User: My starting design is a nanobody against a DUF3263 domain-containing protein from Rhodococcus sp. 4CII. How does it sit?

Target: MDMSRVDGFDSSMLEFARRWLPFGGPRAGDILVEFGMTVTQYELRLLALIDSTDSRTMPEADRAKLRAQLVERDSNRRPHLAQP

Nanobody: QVQLVESGGGLVQAGGSLRLSCAASGRTSSILVIGWFRQAPGKEREIVGAIAIATGITYYADSVRGRVTISRDYAQNTVYLQMNSLKPEDTAVYYCAANVLERDPSTGYRHLIRYWGQGTQVTVSS

Computed backbone of the complex, before any changes:
């Protein structure tokens, strides 16, 4: 990766997600106020981001916990899927 | 790179209405969201509501839901907070804030930065 090109938006999303992790994740208002996104937009983008994030920016324990949190929140908003 | 100026605060009787304005200038094309916050004496600053600039989607805190409306005048780069049925507990300094994605010229990195206005006082008397 070109060192002169870093997506500060992605970094901001990761930092925000970690901040809210102990509290069960951010609410819709918190997400809109910070990023101007819906919950669905935020969670889809965040899930994609944590799947592609290198280990330097997020410890594996936090990544695993965050992924579990996102899957649970998605299940509560959508019909149950046959597989994850 | 973004300046915000609030206006429209003042003294109003309980049950009354007030409209606050947040005029944005500078590099306004990079604003993702404008939020309204308030801080009463001895309390922490709290969100009142926000509007996503690209979509117009709004959010309102439970404490004010049904009593406030956020709208935008695209031509004037101004966001309004209309407050109705005001109560003494709405007394606070009201701030607008903009979250902006900006490039740091020294590093080339883009960061999410929040800009604040200086605030406007709203006082609701009984």
């Amino acid at each position: 990766m070109d060192m002169s090109r870093v997506d500060g938006f992605d970094s901001s999303m990761l930092e925000f997600a970690r901040r809210w992790l102990p509290f069960g994740g951010p609410r819709a208002g918190d997400i809109l106020v910070e990023f101007g996104m819906t919950v669905t937009q935020y969670e889809l983008r965040l899930l994609a981001l944590i799947d592609s994030t290198d280990s330097r920016t997020m410890p594996e324990a936090d990544r695993a916990k965050l992924r579990a949190q996102l899957v649970e929140r998605d299940s509560n908003r959508r019909p149950h899927l046959a597989q994850p | 790179q973004v300046q915000l100026v609030e206006s429209g605060g003042g003294l109003v009787q309980a049950g009354g209405s007030l409209r606050l304005s947040c005029a944005a200038s500078g590099r306004t094309s990079s604003i993702l969201v404008i939020g309204w916050f308030r801080q009463a004496p001895g309390k922490e600053r709290e969100i009142v509501g926000a509007i996503a600039i690209a979509t117009g989607i709004t959010y309102y805190a439970d404490s004010v839901r049904g009593r406030v409306t956020i709208s935008r005048d695209y031509a004037q780069n101004t966001v309004y907070l209309q407050m109705n049925s005001l109560k003494p507990e709405d007394t606070a300094v009201y701030y607008c804030a903009a979250n902006v994605l900006e490039r740091d010229p020294s590093t080339g990195y883009r960061h999410l930065i929040r800009y604040w206005g200086q605030g406007t006082q709203v006082t609701v008397s009984s």

Model: Every structure and binding outcome here comes from computation rather than experiment. Numbering runs sequentially along each chain, with no antibody scheme.

The nanobody covers two neighbouring stretches of the target. At the first, binder Leu32 (CDR1) and Leu101 (CDR3) rest on target Phe9, while binder Arg110 (CDR3) makes a backbone-to-backbone hydrogen bond with target Gly8.

At the second, binder Val33 (CDR1), Ile47 (framework) and Ala50 (CDR2) gather around the target's own Val33. Also in CDR2, Ala52, Ile57 and Tyr59 meet target Gly36, Leu32 and Gly29, respectively. From CDR3, Asn99 hydrogen-bonds to the backbone of target Val33 and Glu34, and Arg114 forms a salt bridge with Glu34. Binder Leu112 spans both stretches, touching target Ser12 and Phe35.

User: What is the expected affinity change for Y59E?

Model: A decrease, so the starting design remains the running best. Binder Tyr59 lies against target Gly29. Glutamate reaches Ala28, Gly29 and Leu32 of the target, but none offers a partner for its charge, which probably makes it a poor substitute for a flat ring. Binder Leu112 also loses touch with target Ser12.

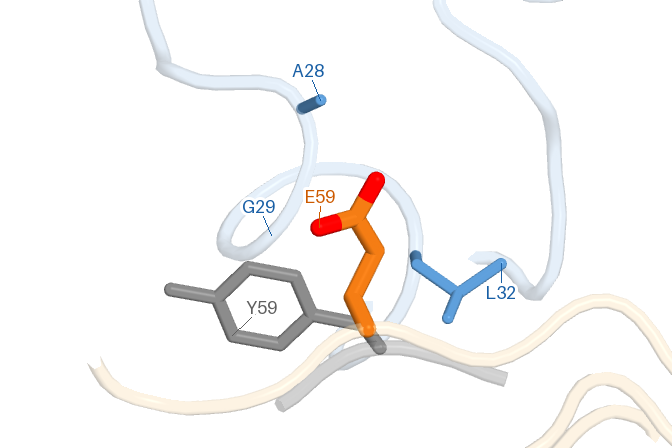
Y59E near target Ala28, Gly29 and Leu32, with the old side chain gray, the new one orange and target residues blue. Throughout, dashed lines are the polar contacts of just the one model drawn; a bond that most other predictions lack is treated as absent in the text.

User: Is it correct to say that V33R+L101W+Y109H outperforms the running best?

Model: No, it is predicted to underperform badly, and no reliable pose emerges. Binder Val33 and Leu101 have nonpolar partners in target Val33 and Phe9, while Tyr109, in CDR3, only grazes target Val6. Added charge or bulk could disrupt that packing, but the changes cannot be separated.

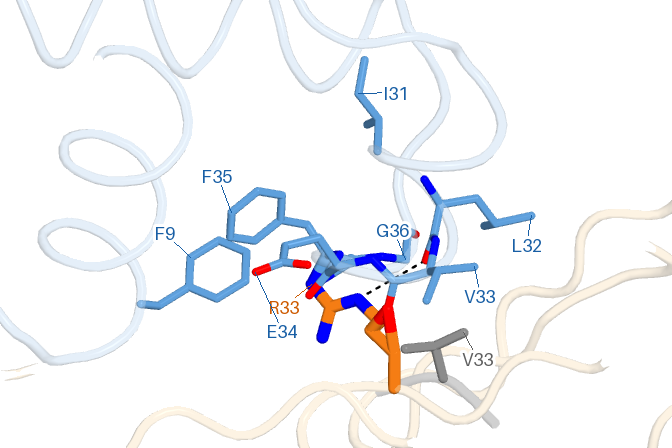
V33R with target Phe9 and the stretch from Ile31 to Gly36.

User: So if I introduce L101F+R110E+R114K, does binding go down?

Model: Yes, predicted binding drops steeply, with no dependable pose. The changes enlarge the binder side chain on target Phe9, reverse a charge beside target Gly8, and alter the salt-bridge partner of target Glu34. Any of them could contribute.

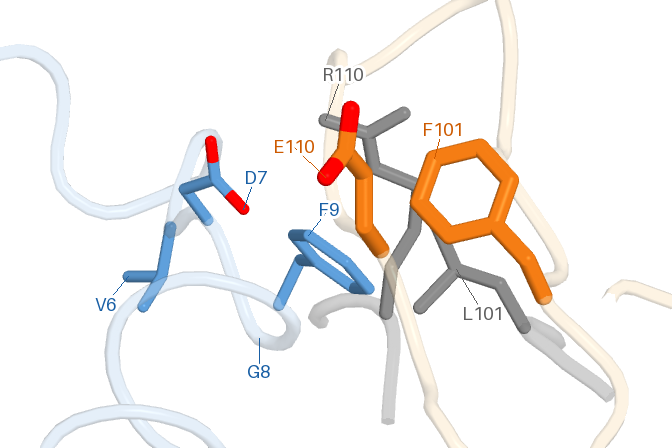
R110E and L101F laid onto the earlier design's pose, beside target Val6, Asp7, Gly8 and Phe9.

User: How would you describe the impact of L112Y on binding?

Model: Positive, according to the prediction, and this design becomes the running best. Tyrosine keeps leucine's contacts with target Ser12 and Phe35, adds Phe9, and hydrogen-bonds to the backbone of Glu34. A ring with a polar tip seems well suited to aromatic neighbours and an accessible backbone. Binder Tyr109 also settles against target Asp7 and Gly8, hydrogen-bonding to the Gly8 backbone, so some benefit may be indirect.

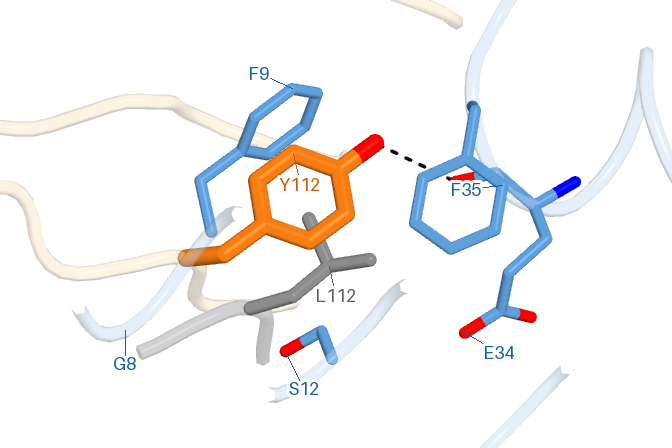
L112Y among target Gly8, Phe9, Ser12, Glu34 and Phe35.

User: With Tyr112 carried forward, what's the binding outcome of A50P+Y109D+R114Y?

Model: A large predicted reduction, and the pose becomes uncertain. Proline may distort the binder strand facing target Val33, aspartate puts negative charge near target Asp7, and tyrosine cannot form arginine's salt bridge with target Glu34. No single change can be blamed.

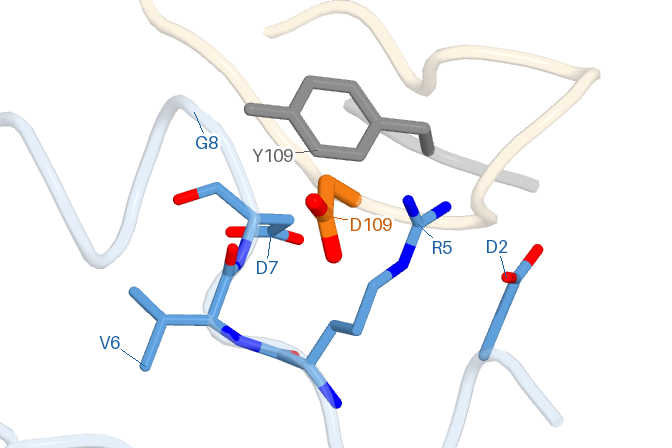
Y109D laid onto the earlier design's pose, near target Asp2 and Arg5 through Gly8.

User: Does the Y59R design bind less well than the running best?

Model: Yes, far less well in the model, which finds no convincing pose. In the running best, binder Tyr59 covers target Gly29, Leu32 and Val33. Both charges have now fared worse here, suggesting that this nonpolar helix surface prefers an uncharged ring.

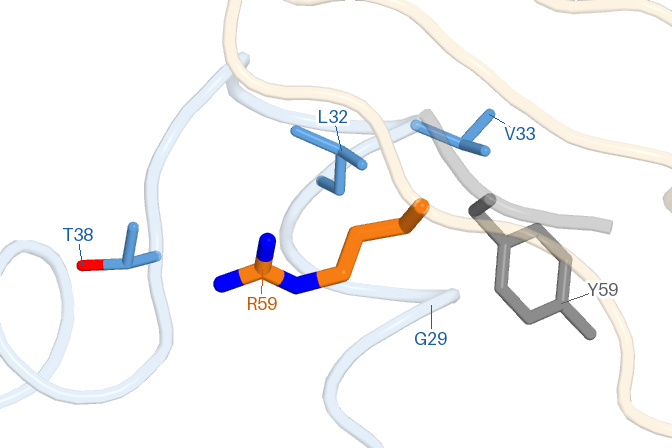
Y59R beside target Gly29, Leu32, Val33 and Thr38.

User: What affinity change is expected for Y109H alone?

Model: A large decrease. Binder Tyr109 lies along target Asp7 and Gly8 and hydrogen-bonds to the Gly8 backbone. Histidine gives all that up and merely brushes target Ser4, presumably because its smaller ring lacks the reach. A new contact between binder Val33 and target Phe35 does not compensate.

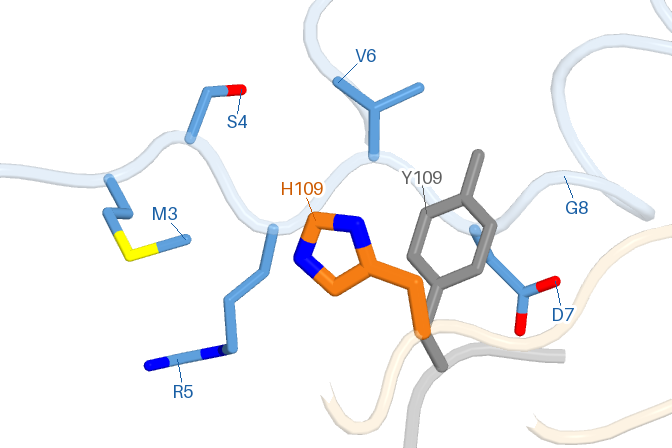
Y109H along the target stretch from Met3 to Gly8.

User: Would it be fair to say that R110W outperforms the running best?

Model: No, it is computed to fall far short. In the running best, binder Arg110 rests on target Asp7 and Phe9 and forms salt bridges with Asp7 and Asp10, though it also lies near the like-charged Arg45. Tryptophan retains the backbone bond to target Gly8, but its side chain meets Val6 instead. Binder Tyr109 loses its hold on target Gly8, and binder Leu32 leaves target Phe9, so the bulky ring may be unsettling its neighbours.

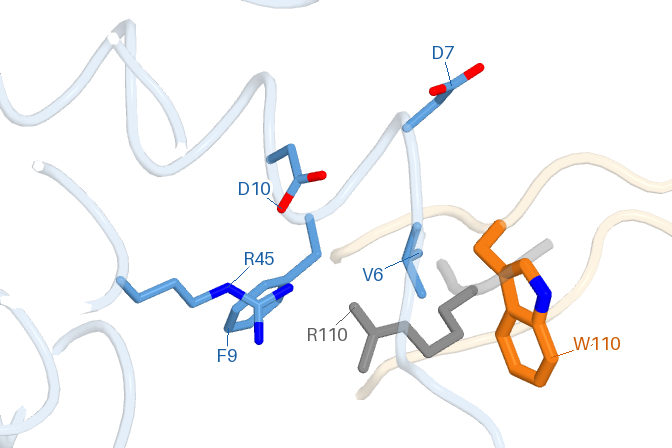
R110W with target Val6, Asp7, Phe9, Asp10 and Arg45.

User: If I introduce V33L+R110N+Y112F, does binding go down?

Model: Yes, sharply in the prediction, leaving no trustworthy pose. Binder Val33, only lightly touching the target around Glu34, grows larger, position 110 loses its charge, and position 112 loses the hydroxyl that could bond to the target backbone. This design does not isolate the hydroxyl's value.

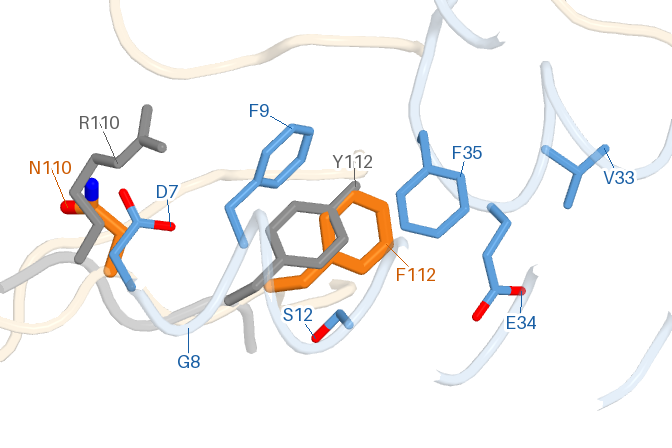
Y112F and R110N near target Asp7, Gly8, Phe9, Ser12, Glu34 and Phe35.

User: How would you describe the impact of Y109N?

Model: Strongly negative, as modelled. Asparagine only skims target Ser4, Asp7 and Gly8, and the hydrogen bond to Gly8 disappears, although binder Tyr112 gains packing against target Glu34. As with histidine, a shorter polar side chain seems unable to match tyrosine's coverage.

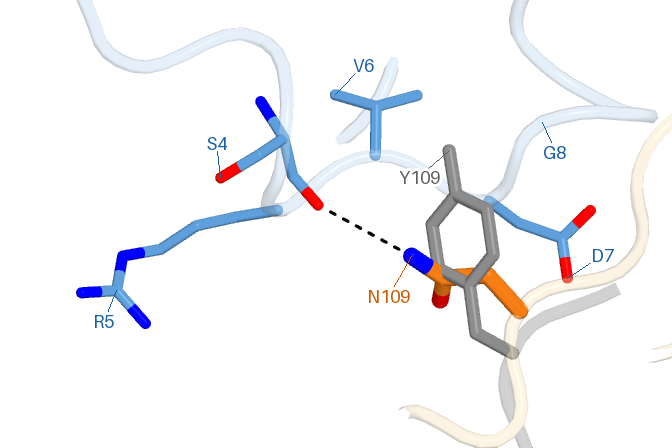
Y109N beside target Ser4 through Gly8.

User: What's the binding outcome of A50S+Y59W+R110Q?

Model: A steep computed reduction, without a credible pose. Serine brings polarity up to target Val33, tryptophan adds bulk over the same helix, and glutamine removes the charge facing target Asp7 and Asp10. This design alone cannot tell those effects apart.

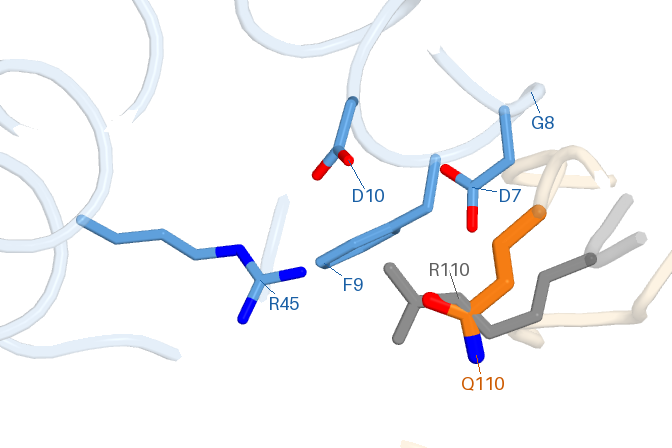
R110Q laid onto the earlier design's pose, near target Asp7 through Asp10 and Arg45.

User: Does the Y112I design bind less well than the running best?

Model: Yes, it is predicted to bind much less well. Isoleucine still touches target Phe9, Ser12 and Phe35, but cannot hydrogen-bond to the Glu34 backbone. Binder Ile57, Tyr59 and Tyr109 also lose contact with target Leu32, Val33 and Asp7, respectively. Since leucine also trails tyrosine, nonpolar packing alone appears to be second best here.

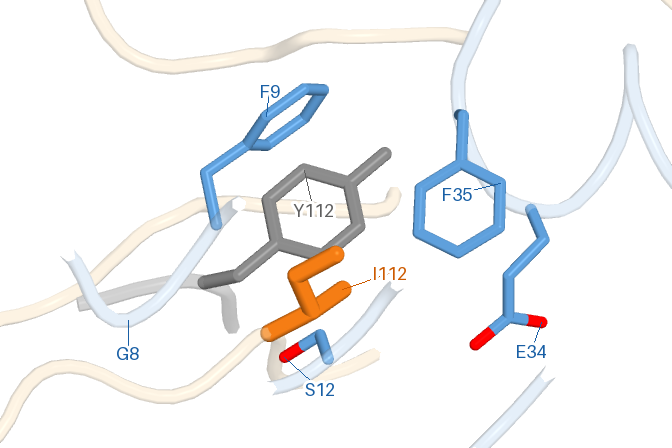
Y112I among target Gly8, Phe9, Ser12, Glu34 and Phe35.

User: What is the expected affinity change for Y109H+R110N+Y112P?

Model: A large decrease, with no well-defined pose. These changes replace the CDR3 side chains that meet target Asp7 through Asp10, Ser12 and Phe35, and proline also constrains the loop. Y109H is very costly by itself, so the others' share is unknown.

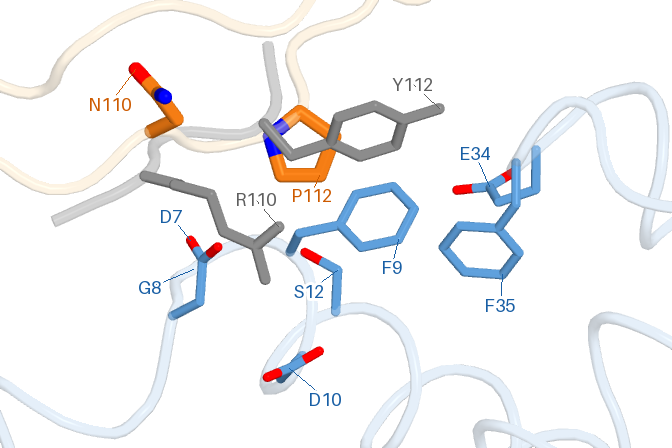
R110N and Y112P near target Asp7 through Asp10, Ser12, Glu34 and Phe35.

User: Is it correct to say that V33H outperforms the running best?

Model: No, its predicted binding is far weaker, and the model cannot place it reliably. Binder Val33 makes only glancing contact with target Leu32, Val33, Glu34 and Gly36, so lost contacts hardly explain this. A larger, polar ring may simply not fit so close to the helix end.

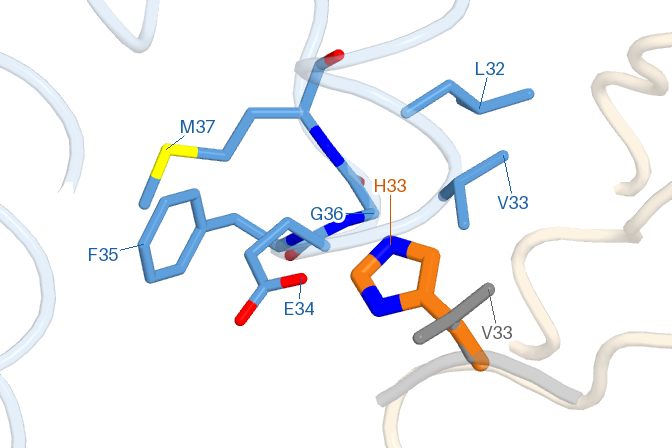
V33H laid onto the earlier design's pose, facing target Leu32 through Met37.

User: So if I introduce Y59N, does binding go down?

Model: Yes, it is expected to fall heavily, and no clear pose remains. Asparagine is neutral, so charge cannot be the whole problem at binder position 59. What it shares with glutamate and arginine is the lack of a broad ring to cover target Gly29, Leu32 and Val33.

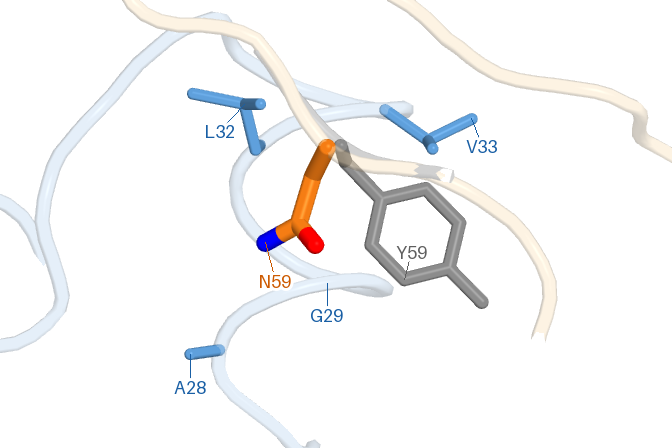
Y59N laid onto the earlier design's pose, by target Ala28, Gly29, Leu32 and Val33.

User: How would you describe the impact of R110Q alone?

Model: Negligible in the prediction, so the running best keeps Arg110. Glutamine preserves the backbone bond to target Gly8 while giving up the packing and the salt bridges to Asp7 and Asp10. Those bridges appear dispensable, perhaps because repulsion from target Arg45 goes with them. That points to shape as tryptophan's problem, and suggests that A50S+Y59W+R110Q suffers from its other changes or from the combination.

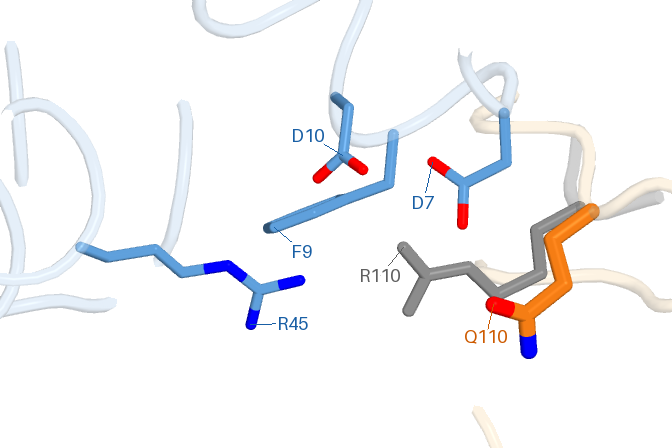
R110Q with target Asp7, Phe9, Asp10 and Arg45.

User: What's the binding outcome of L32M+I34V+H111N?

Model: A predicted improvement, making this the new running best. In CDR1, binder Met32 rests on target Phe9 as leucine does, and position 34 has no consistent target contact as either isoleucine or valine. In CDR3, Asn111 grazes target Gly8 and Phe9, where histidine has no steady contact, and binder Arg110 gains a backbone hydrogen bond to target Asp7. The loops may be seated better, but the credit belongs to the changes as a set.

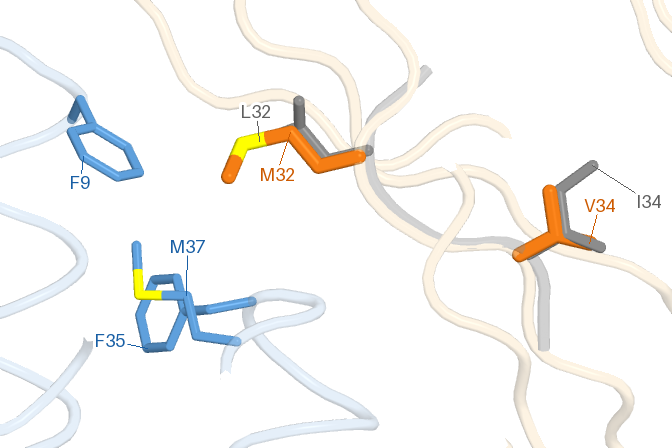
L32M and I34V with target Phe9, Phe35 and Met37.

User: Built on that, does V33E+A50P+Y59F bind less well than the running best?

Model: Yes, far less well by prediction, with no reliable pose. Binder Val33 now sits against target Phe35 and Gly36, where glutamate could bury a charge. Proline may strain the strand facing target Val33, and phenylalanine removes the hydroxyl from the ring over target Gly29 and Val33. Whether Phe59 alone would be tolerated stays open.

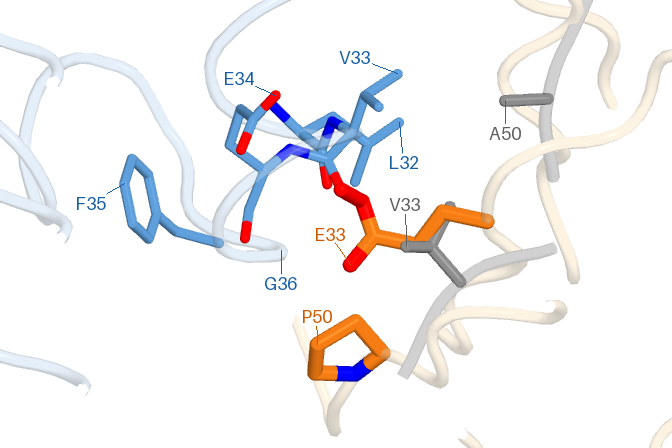
V33E and A50P facing target Leu32 through Gly36.

User: What is the expected affinity change for N111T?

Model: None to speak of, so Asn111 stays. Threonine brushes target Gly8 and Phe9 just as asparagine does, suggesting that either small polar side chain suits this peripheral binder position.

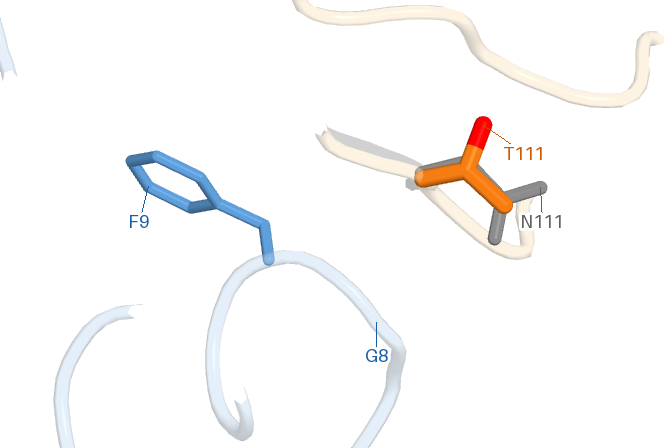
N111T next to target Gly8 and Phe9.

User: Which design is best overall?

Model: The one carrying L32M+I34V+H111N+L112Y. It is predicted to bind far better than the starting design, with moderate confidence in the modelled interface.

Its sequence: QVQLVESGGGLVQAGGSLRLSCAASGRTSSIMVVGWFRQAPGKEREIVGAIAIATGITYYADSVRGRVTISRDYAQNTVYLQMNSLKPEDTAVYYCAANVLERDPSTGYRNYIRYWGQGTQVTVSS

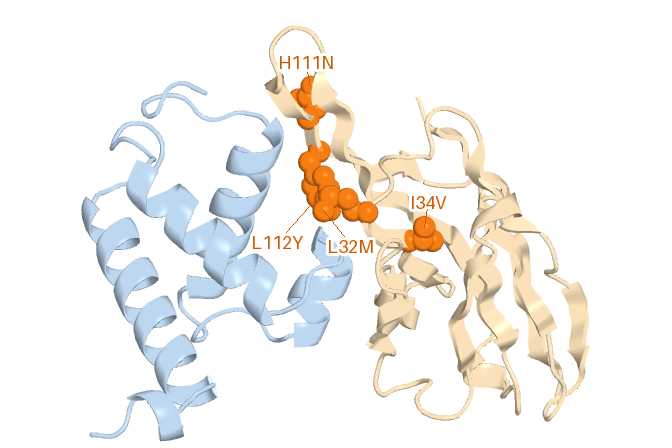
The whole final complex, with the target pale blue, the binder pale orange and side chains that differ from the start as orange spheres.

User: What does this target want from a binder?

Model: The predictions favor tyrosine at three binder positions: 112, to span target Phe9, Ser12 and Phe35 and bond to the Glu34 backbone; 109, to lie along target Asp7 and Gly8; and 59, to cover the helix at target Gly29 and Val33.

Around these, the best design keeps nonpolar Met32 and Leu101 on target Phe9, compact Val33 and Ala50 against the helix and its end, and Asn99 and Arg114 bonded to the target backbone, though most of these are not tested singly. Binder position 110 bonds to target Gly8 through its backbone and accepts arginine or glutamine, while 111 accepts asparagine or threonine.

The predictions argue against charged or small polar side chains at binder position 59, shorter polar ones at 109, aliphatic ones at 112, tryptophan at 110 and histidine at 33.